# Mutating a minibinder against a KEOPS complex Pcc1-like subunit

The target is the KEOPS complex Pcc1-like subunit from Natranaeroarchaeum.

Target sequence: MDAFVHGATYTFAYDSATVARIIERSVRPEVGDIDDERSQVSLSRSESTIEVTVEATDLVALRAASNTWLTLVDVAESVADCGRACR

Starting binder sequence: MSSNRPKIYFATIILENGNTVRQRFVSESIKEIVRYIVDLFDKIKEVILKDEDEEYIFDSLKELRKFLLQ

The predicted pose of the binder on its target:
């Protein structure tokens, strides 16, 4: 019986590895805080691309974790843009 | 016990903003998968959904919704 039978990988492409690293560092602290019994999240970066992988026991948990992470990444992107514009 | 056995589905979803989503599902019904995708994303450019045997290509959110009505 496989507890995490559903999964989703979200790929975010950025203009540079520097931008991707900023986004990664902004969201990585949240990885452990979002996990629960019904879902698990992992984060990886390759060059200028970030991958967020969500695994879940059911579609409801998959949707909830996915929405949370999509929101977190959206916020991180806004902060990164503000930092660049303010400089 | 069950009349249908779950299958493994892989979906590649291309969003209008250029981001991609790859999903793996275990489900007895391809329509459950399509409904899940439609409910989660509003701005879909393309979905490629496949199992061991077949591949389904949807060129828009409208095509996904049409599939659900069949």

All structures and outcomes here come from computation, and none has been measured.

## The binder's sheet and its surroundings

Is this binder improved by K50R?

Prediction: It appears not; nothing much changes. Position 50 lies on the binder's third strand, where neither lysine nor arginine keeps up a contact with the target. The starting design remains the template, meaning the best design so far, on which each new variant is built.

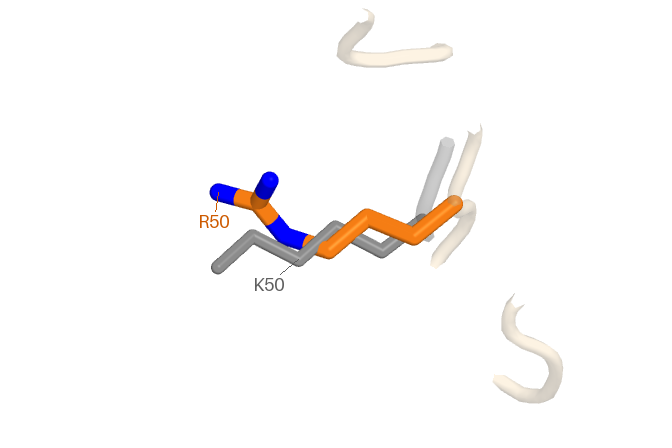
Binder mutation K50R, with the old side chain in gray and the new one in orange; target residues, blue in these close-ups, are too distant to appear here. The close-ups each come from a single predicted structure, whose polar contacts are dashed; the text goes by what most predictions agree on, which may be fewer bonds.

Is Q23F tolerated without loss of predicted affinity?

Prediction: Yes, and affinity even improves. Q23, on the binder's second strand, rests against target A8. Phenylalanine keeps that contact and also reaches L62 on the target's helix. A nonpolar ring probably suits these hydrophobic neighbours better than a polar amide does. Q23F joins the template.

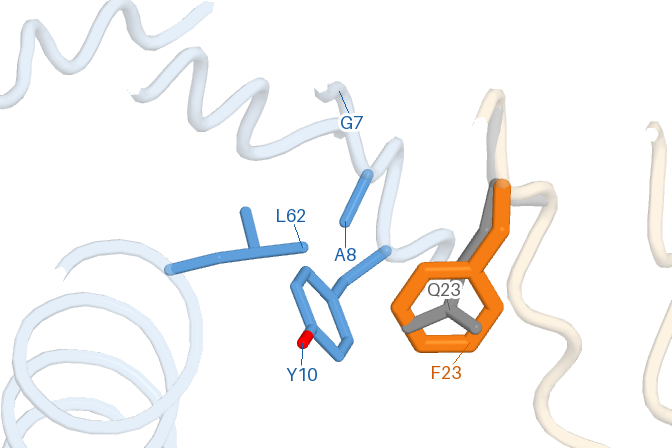
Binder mutation Q23F with target G7, A8, Y10 and L62.

I'm deciding whether to order the R22E variant. Is it expected to bind better or worse than the template?

Prediction: Neither, it's about the same. Binder residue 22 pairs with target T9 through a backbone hydrogen bond, which glutamate makes just as arginine does. R22 forms a salt bridge with target E51 in the starting model but not in the current template, which may explain why reversing the charge matters so little. The template keeps R22.

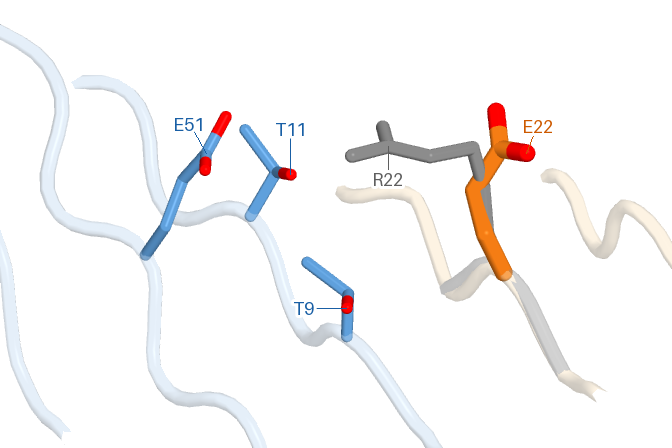
Binder mutation R22E with target T9, T11 and E51.

Does V21M/L40T improve the binder?

Prediction: It appears not; binding worsens. On the binder's second strand, methionine lies against target Y10 as valine does. On its helix, L40 grazes target Y10, R63, S66 and N67, while threonine brushes only R63 and N67. Elsewhere, binder N19 loses its hold on target F12 and A13, and binder F23 shifts from target L62 to Y10. Either mutation could be responsible, and neither is kept.

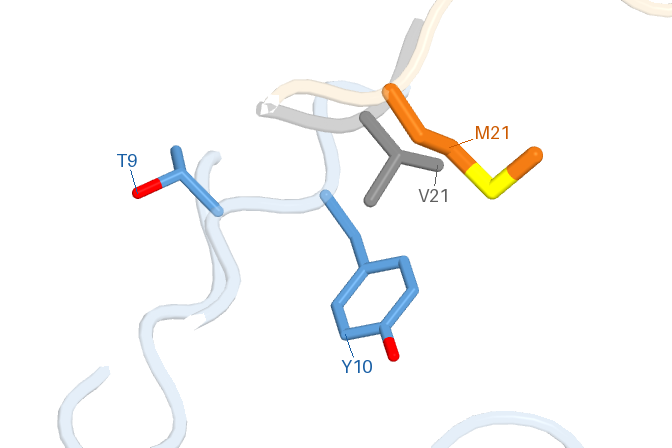
Binder mutation V21M with target T9 and Y10.

Can the binder take V21F without losing predicted affinity?

Prediction: No, affinity is lost. Valine touches target Y10, and the larger ring extends to F12 and L70 as well. Binder F41 also gains contact with target L70. However, binder N19 loses its hydrogen bond to the target's A13 backbone, and F23 again trades target L62 for Y10. Bulk at position 21 may unsettle its neighbours by more than the added packing repays. V21 stays.

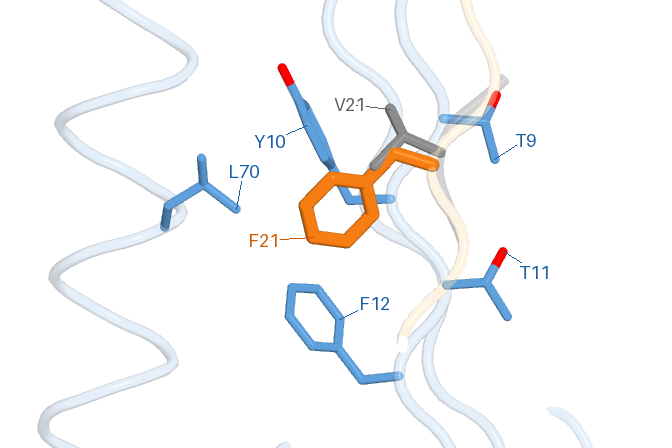
Binder mutation V21F with target T9, Y10, T11, F12 and L70.

## The binder's helix and the strand beside it

Suppose I order F25M/Y36F. Is it expected to bind better or worse than the template?

Prediction: Better; binding improves by a large margin. M25, on the binder's second strand, retains the contacts with target L59 and L62. F36, on the binder's helix, sits against target L59, L62 and R63 like the tyrosine, but lacks its hydrogen bond to the R63 backbone. The gains are nearby: binder F23 adds target Y10, and binder L40 settles against target S66 and L70.

A flexible methionine and a ring without a hydroxyl may let this largely nonpolar patch fit together more closely, though their contributions cannot be separated. Both mutations enter the template alongside Q23F.

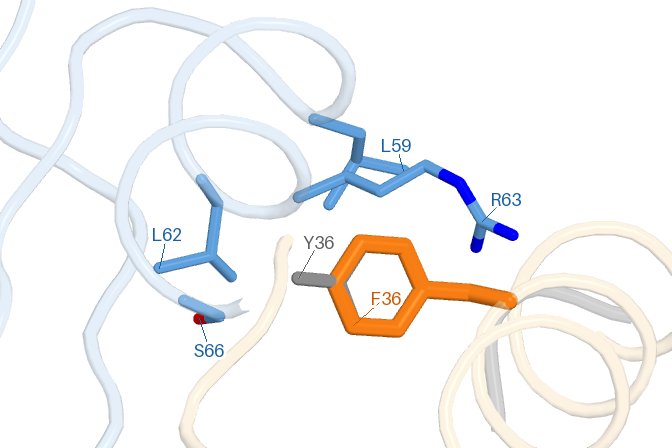
Binder mutation Y36F with target L59, L62, R63 and S66.

Is the binder improved by F36W?

Prediction: It appears not; binding worsens. Tryptophan keeps the contacts with target L59, L62 and R63 and adds a hydrogen bond to the L59 backbone. Yet binder F23 comes away from target Y10 and L62, suggesting that the larger ring disturbs the packing around it. The template keeps F36.

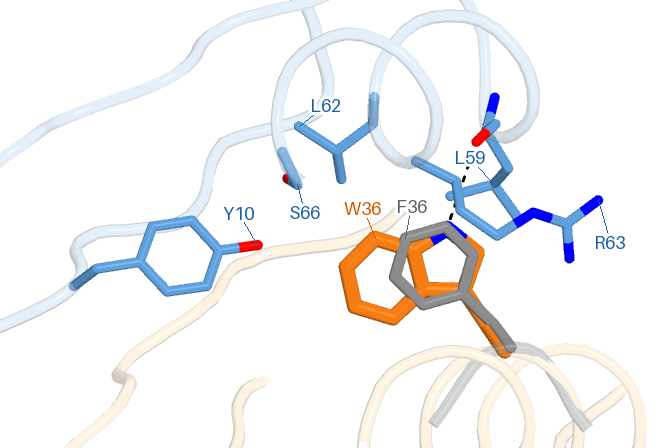
Binder mutation F36W with target Y10, L59, L62, R63 and S66.

Is R24E/L40T tolerated without loss of predicted affinity?

Prediction: No, affinity falls sharply. In the template, binder R24 forms hydrogen bonds with the target's backbone at V5 and G7, and binder L40 leans on target S66 and L70. The variant cannot be placed reliably on the target, so its contacts are unknown. The charge reversal, the loss of leucine's nonpolar surface or both could be at fault. Neither mutation is carried forward.

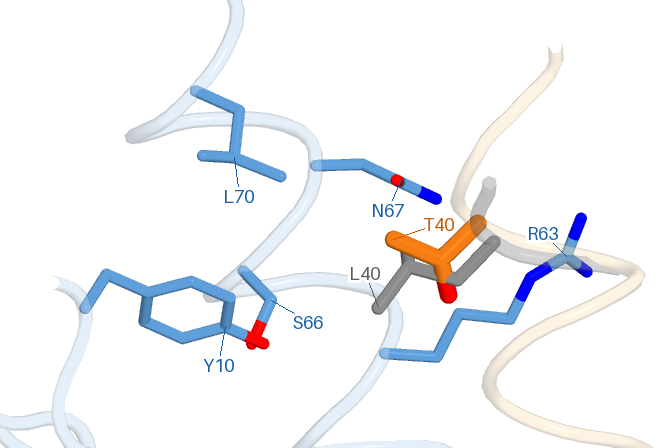
Binder mutation L40T with target Y10, R63, S66, N67 and L70.

I'm considering the V21R variant. Is its predicted binding better or worse than the template's?

Prediction: Worse; binding drops. Arginine keeps valine's contact with target Y10, reaches F12 and forms a hydrogen bond to the T11 backbone. Meanwhile, binder N19 loses target F12 and A13, and binder F23 loses target L62. The bond from N19 to A13 also disappears in the variants carrying methionine or phenylalanine at 21, so size may be the shared problem. V21 is retained.

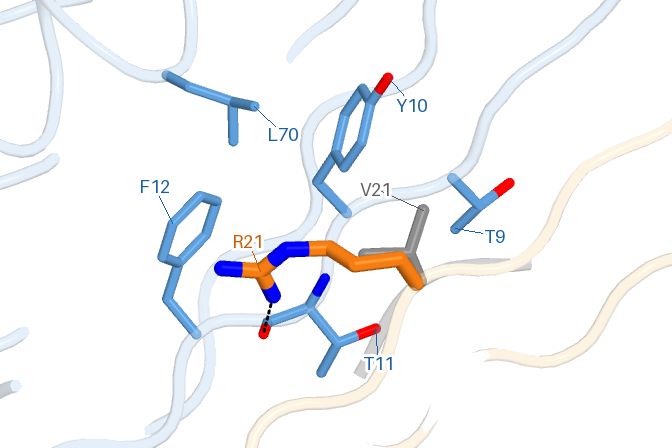
Binder mutation V21R with target T9, Y10, T11, F12 and L70.

Does V26I/F36W improve the binder?

Prediction: It appears not; binding weakens. Isoleucine on the binder's second strand behaves like valine, touching target V5 and keeping a backbone hydrogen bond to H6. W36 again bonds to the target's L59 backbone while binder F23 loses target Y10 and L62. Because F36W alone gives the same result, it is the likely cause, and V26I does not rescue it. The template is unchanged.

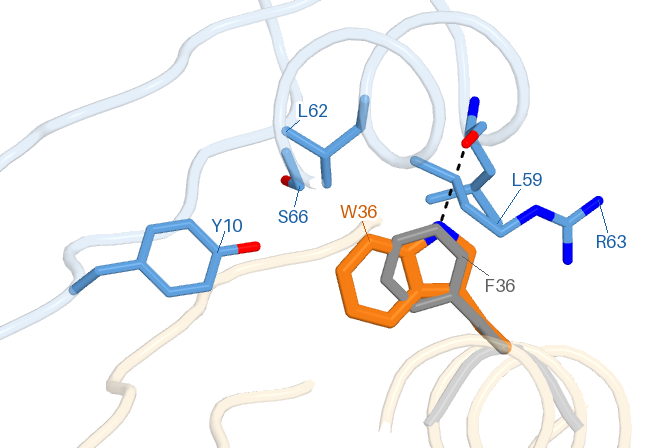
Binder mutation F36W, from V26I/F36W, with target Y10, L59, L62, R63 and S66.

## Polar positions in and around the second strand

Is N19K tolerated without loss of predicted affinity?

Prediction: No, and the loss is large. Binder N19 touches target F12 and forms a hydrogen bond to the A13 backbone. Lysine still meets F12, but exchanges that bond for salt bridges with target D74 and E77. Farther away, binder F23 loses target Y10 and L62, and binder F36 loses target L59. Reaching the acidic residues may draw the binder off its hydrophobic seat, and salt bridges exposed to water often repay little. N19 stays.

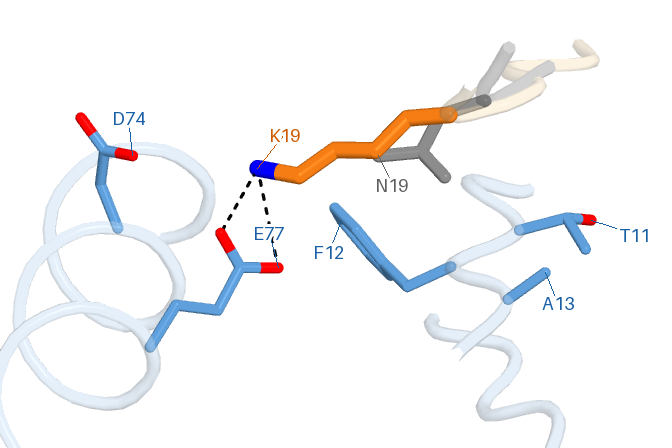
Binder mutation N19K with target T11, F12, A13, D74 and E77.

If I order R24T, should I expect better or worse binding than the template's?

Prediction: Worse; binding drops. Threonine preserves the backbone pairing between the binder's second strand and target G7, but arginine's hydrogen bond to the target's V5 backbone is gone. The shorter side chain probably cannot span the distance. The template keeps R24.

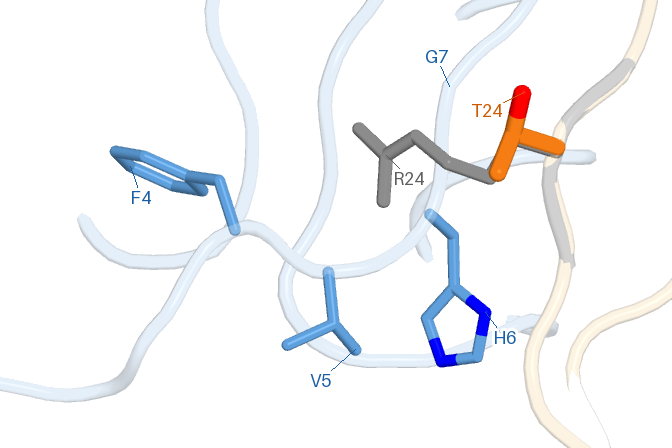
Binder mutation R24T with target F4, V5, H6 and G7.

Is the binder improved by E28D?

Prediction: It appears not; binding is essentially unchanged. Position 28 is in a binder loop, and neither acidic side chain engages the target consistently. Shortening it while keeping its charge seems to matter little, and the mutation is not adopted.

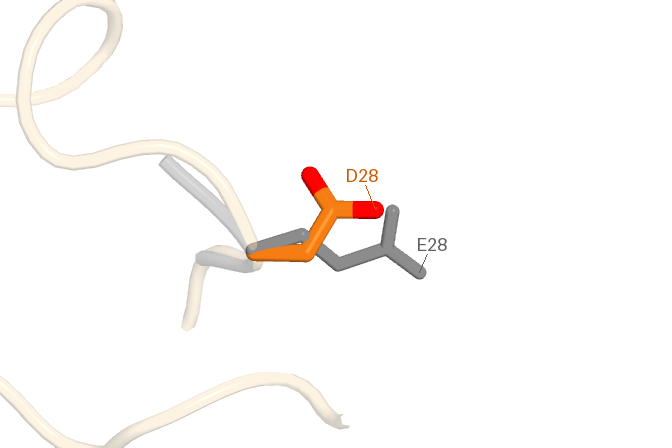
Binder mutation E28D, with no target residue near enough to show.

Can the binder take R24Q without losing predicted affinity?

Prediction: No, affinity is lost. Like threonine, glutamine keeps the backbone pairing with target G7 and misses the hydrogen bond to V5. Glutamine is longer than threonine and can also donate hydrogen bonds, so the site seems to call for arginine's particular reach or its charged tip. R24 again stays.

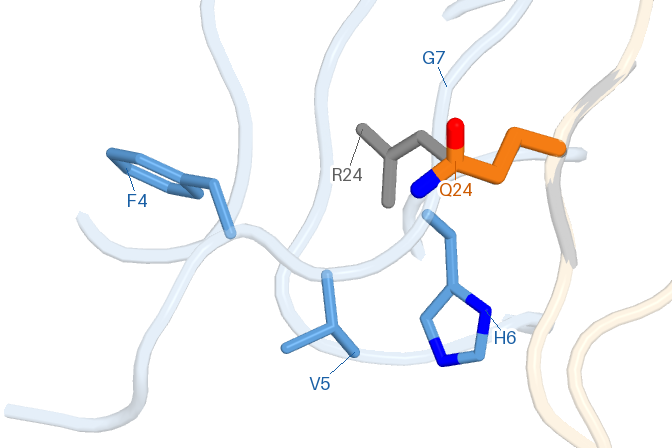
Binder mutation R24Q with target F4, V5, H6 and G7.

## The patch around target Y10

I'm deciding whether to order F23N/F41A. Is it expected to bind better or worse than the template?

Prediction: Worse; binding declines. Asparagine at binder position 23 keeps target A8 but gives up Y10 and L62. In a binder loop, F41 rests on target Y10, whereas alanine makes no lasting contact. Binder L40 shifts from target S66 to Y10. Removing both rings probably leaves this patch underfilled, although the cost cannot be assigned to either alone. Neither mutation is kept.

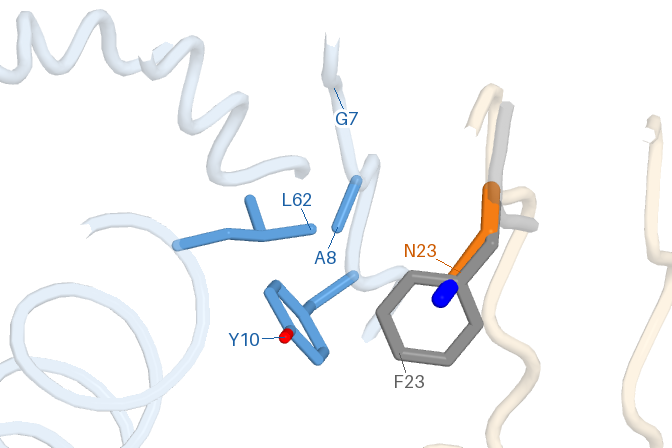
Binder mutation F23N with target G7, A8, Y10 and L62.

Is the binder improved by F41L?

Prediction: It appears so. Where phenylalanine sits against target Y10, leucine only skims Y10 and L70. Elsewhere, binder N19 gains target T11, binder V26 gains target H6 and binder L40 gains target Y10, while binder F23 loses target L62. The contacts at position 41 do not explain the improvement; perhaps a smaller hydrophobic residue lets the rest of the interface settle. F41L joins the template.

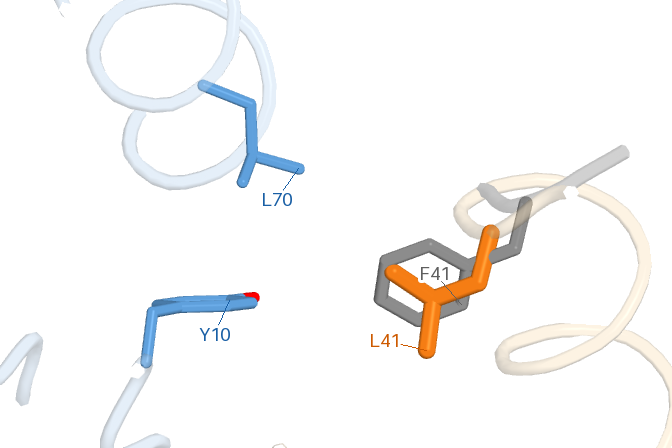
Binder mutation F41L with target Y10 and L70.

## The whole interface

The best design overall carries Q23F/F25M/Y36F/F41L. It is predicted to bind far better than the starting design, and its interface is modelled with confidence.

Final binder sequence: MSSNRPKIYFATIILENGNTVRFRMVSESIKEIVRFIVDLLDKIKEVILKDEDEEYIFDSLKELRKFLLQ

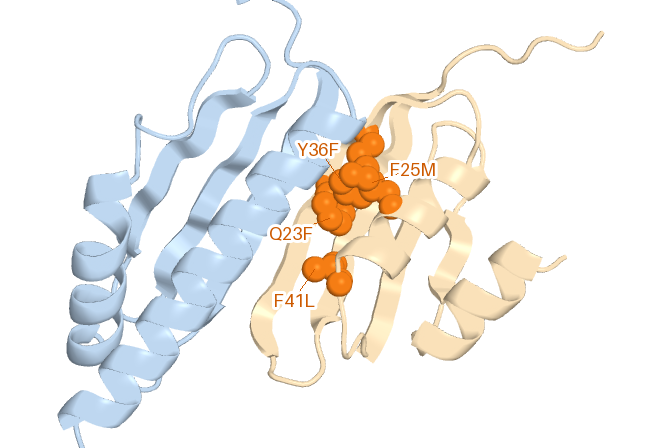
The final complex, with the target in pale blue, the binder in pale orange and the side chains changed by Q23F/F25M/Y36F/F41L as orange spheres.

What does this target want from a binder?

The predictions favor a strand whose backbone pairs with the target's, here through binder T20, R22 and R24 opposite target T11, T9 and G7. Along it, they favor polar side chains that reach the target's backbone: asparagine at 19 for A13, and arginine at 24 for F4 and V5. Compact valines at binder positions 21 and 26 sit against target Y10 and V5, respectively.

Beside this strand, the predictions favor well-fitted hydrophobic side chains. Binder F23 covers target A8 and Y10, and the binder's M25 and F36, tested only as a pair, cover target L59 and L62. Binder L40 meets target Y10, S66 and L70, with leucine preferred to phenylalanine next to it at 41.

The predictions argue against larger residues at binder position 21, tryptophan at 36, lysine at 19, shorter replacements for R24 and small residues at both 23 and 41. Threonine at 40 is suspect, though never tested alone. The mutations tried at 22, 28 and 50 make little difference. On this target, a new hydrogen bond or salt bridge is not expected to help if it costs the packing around it.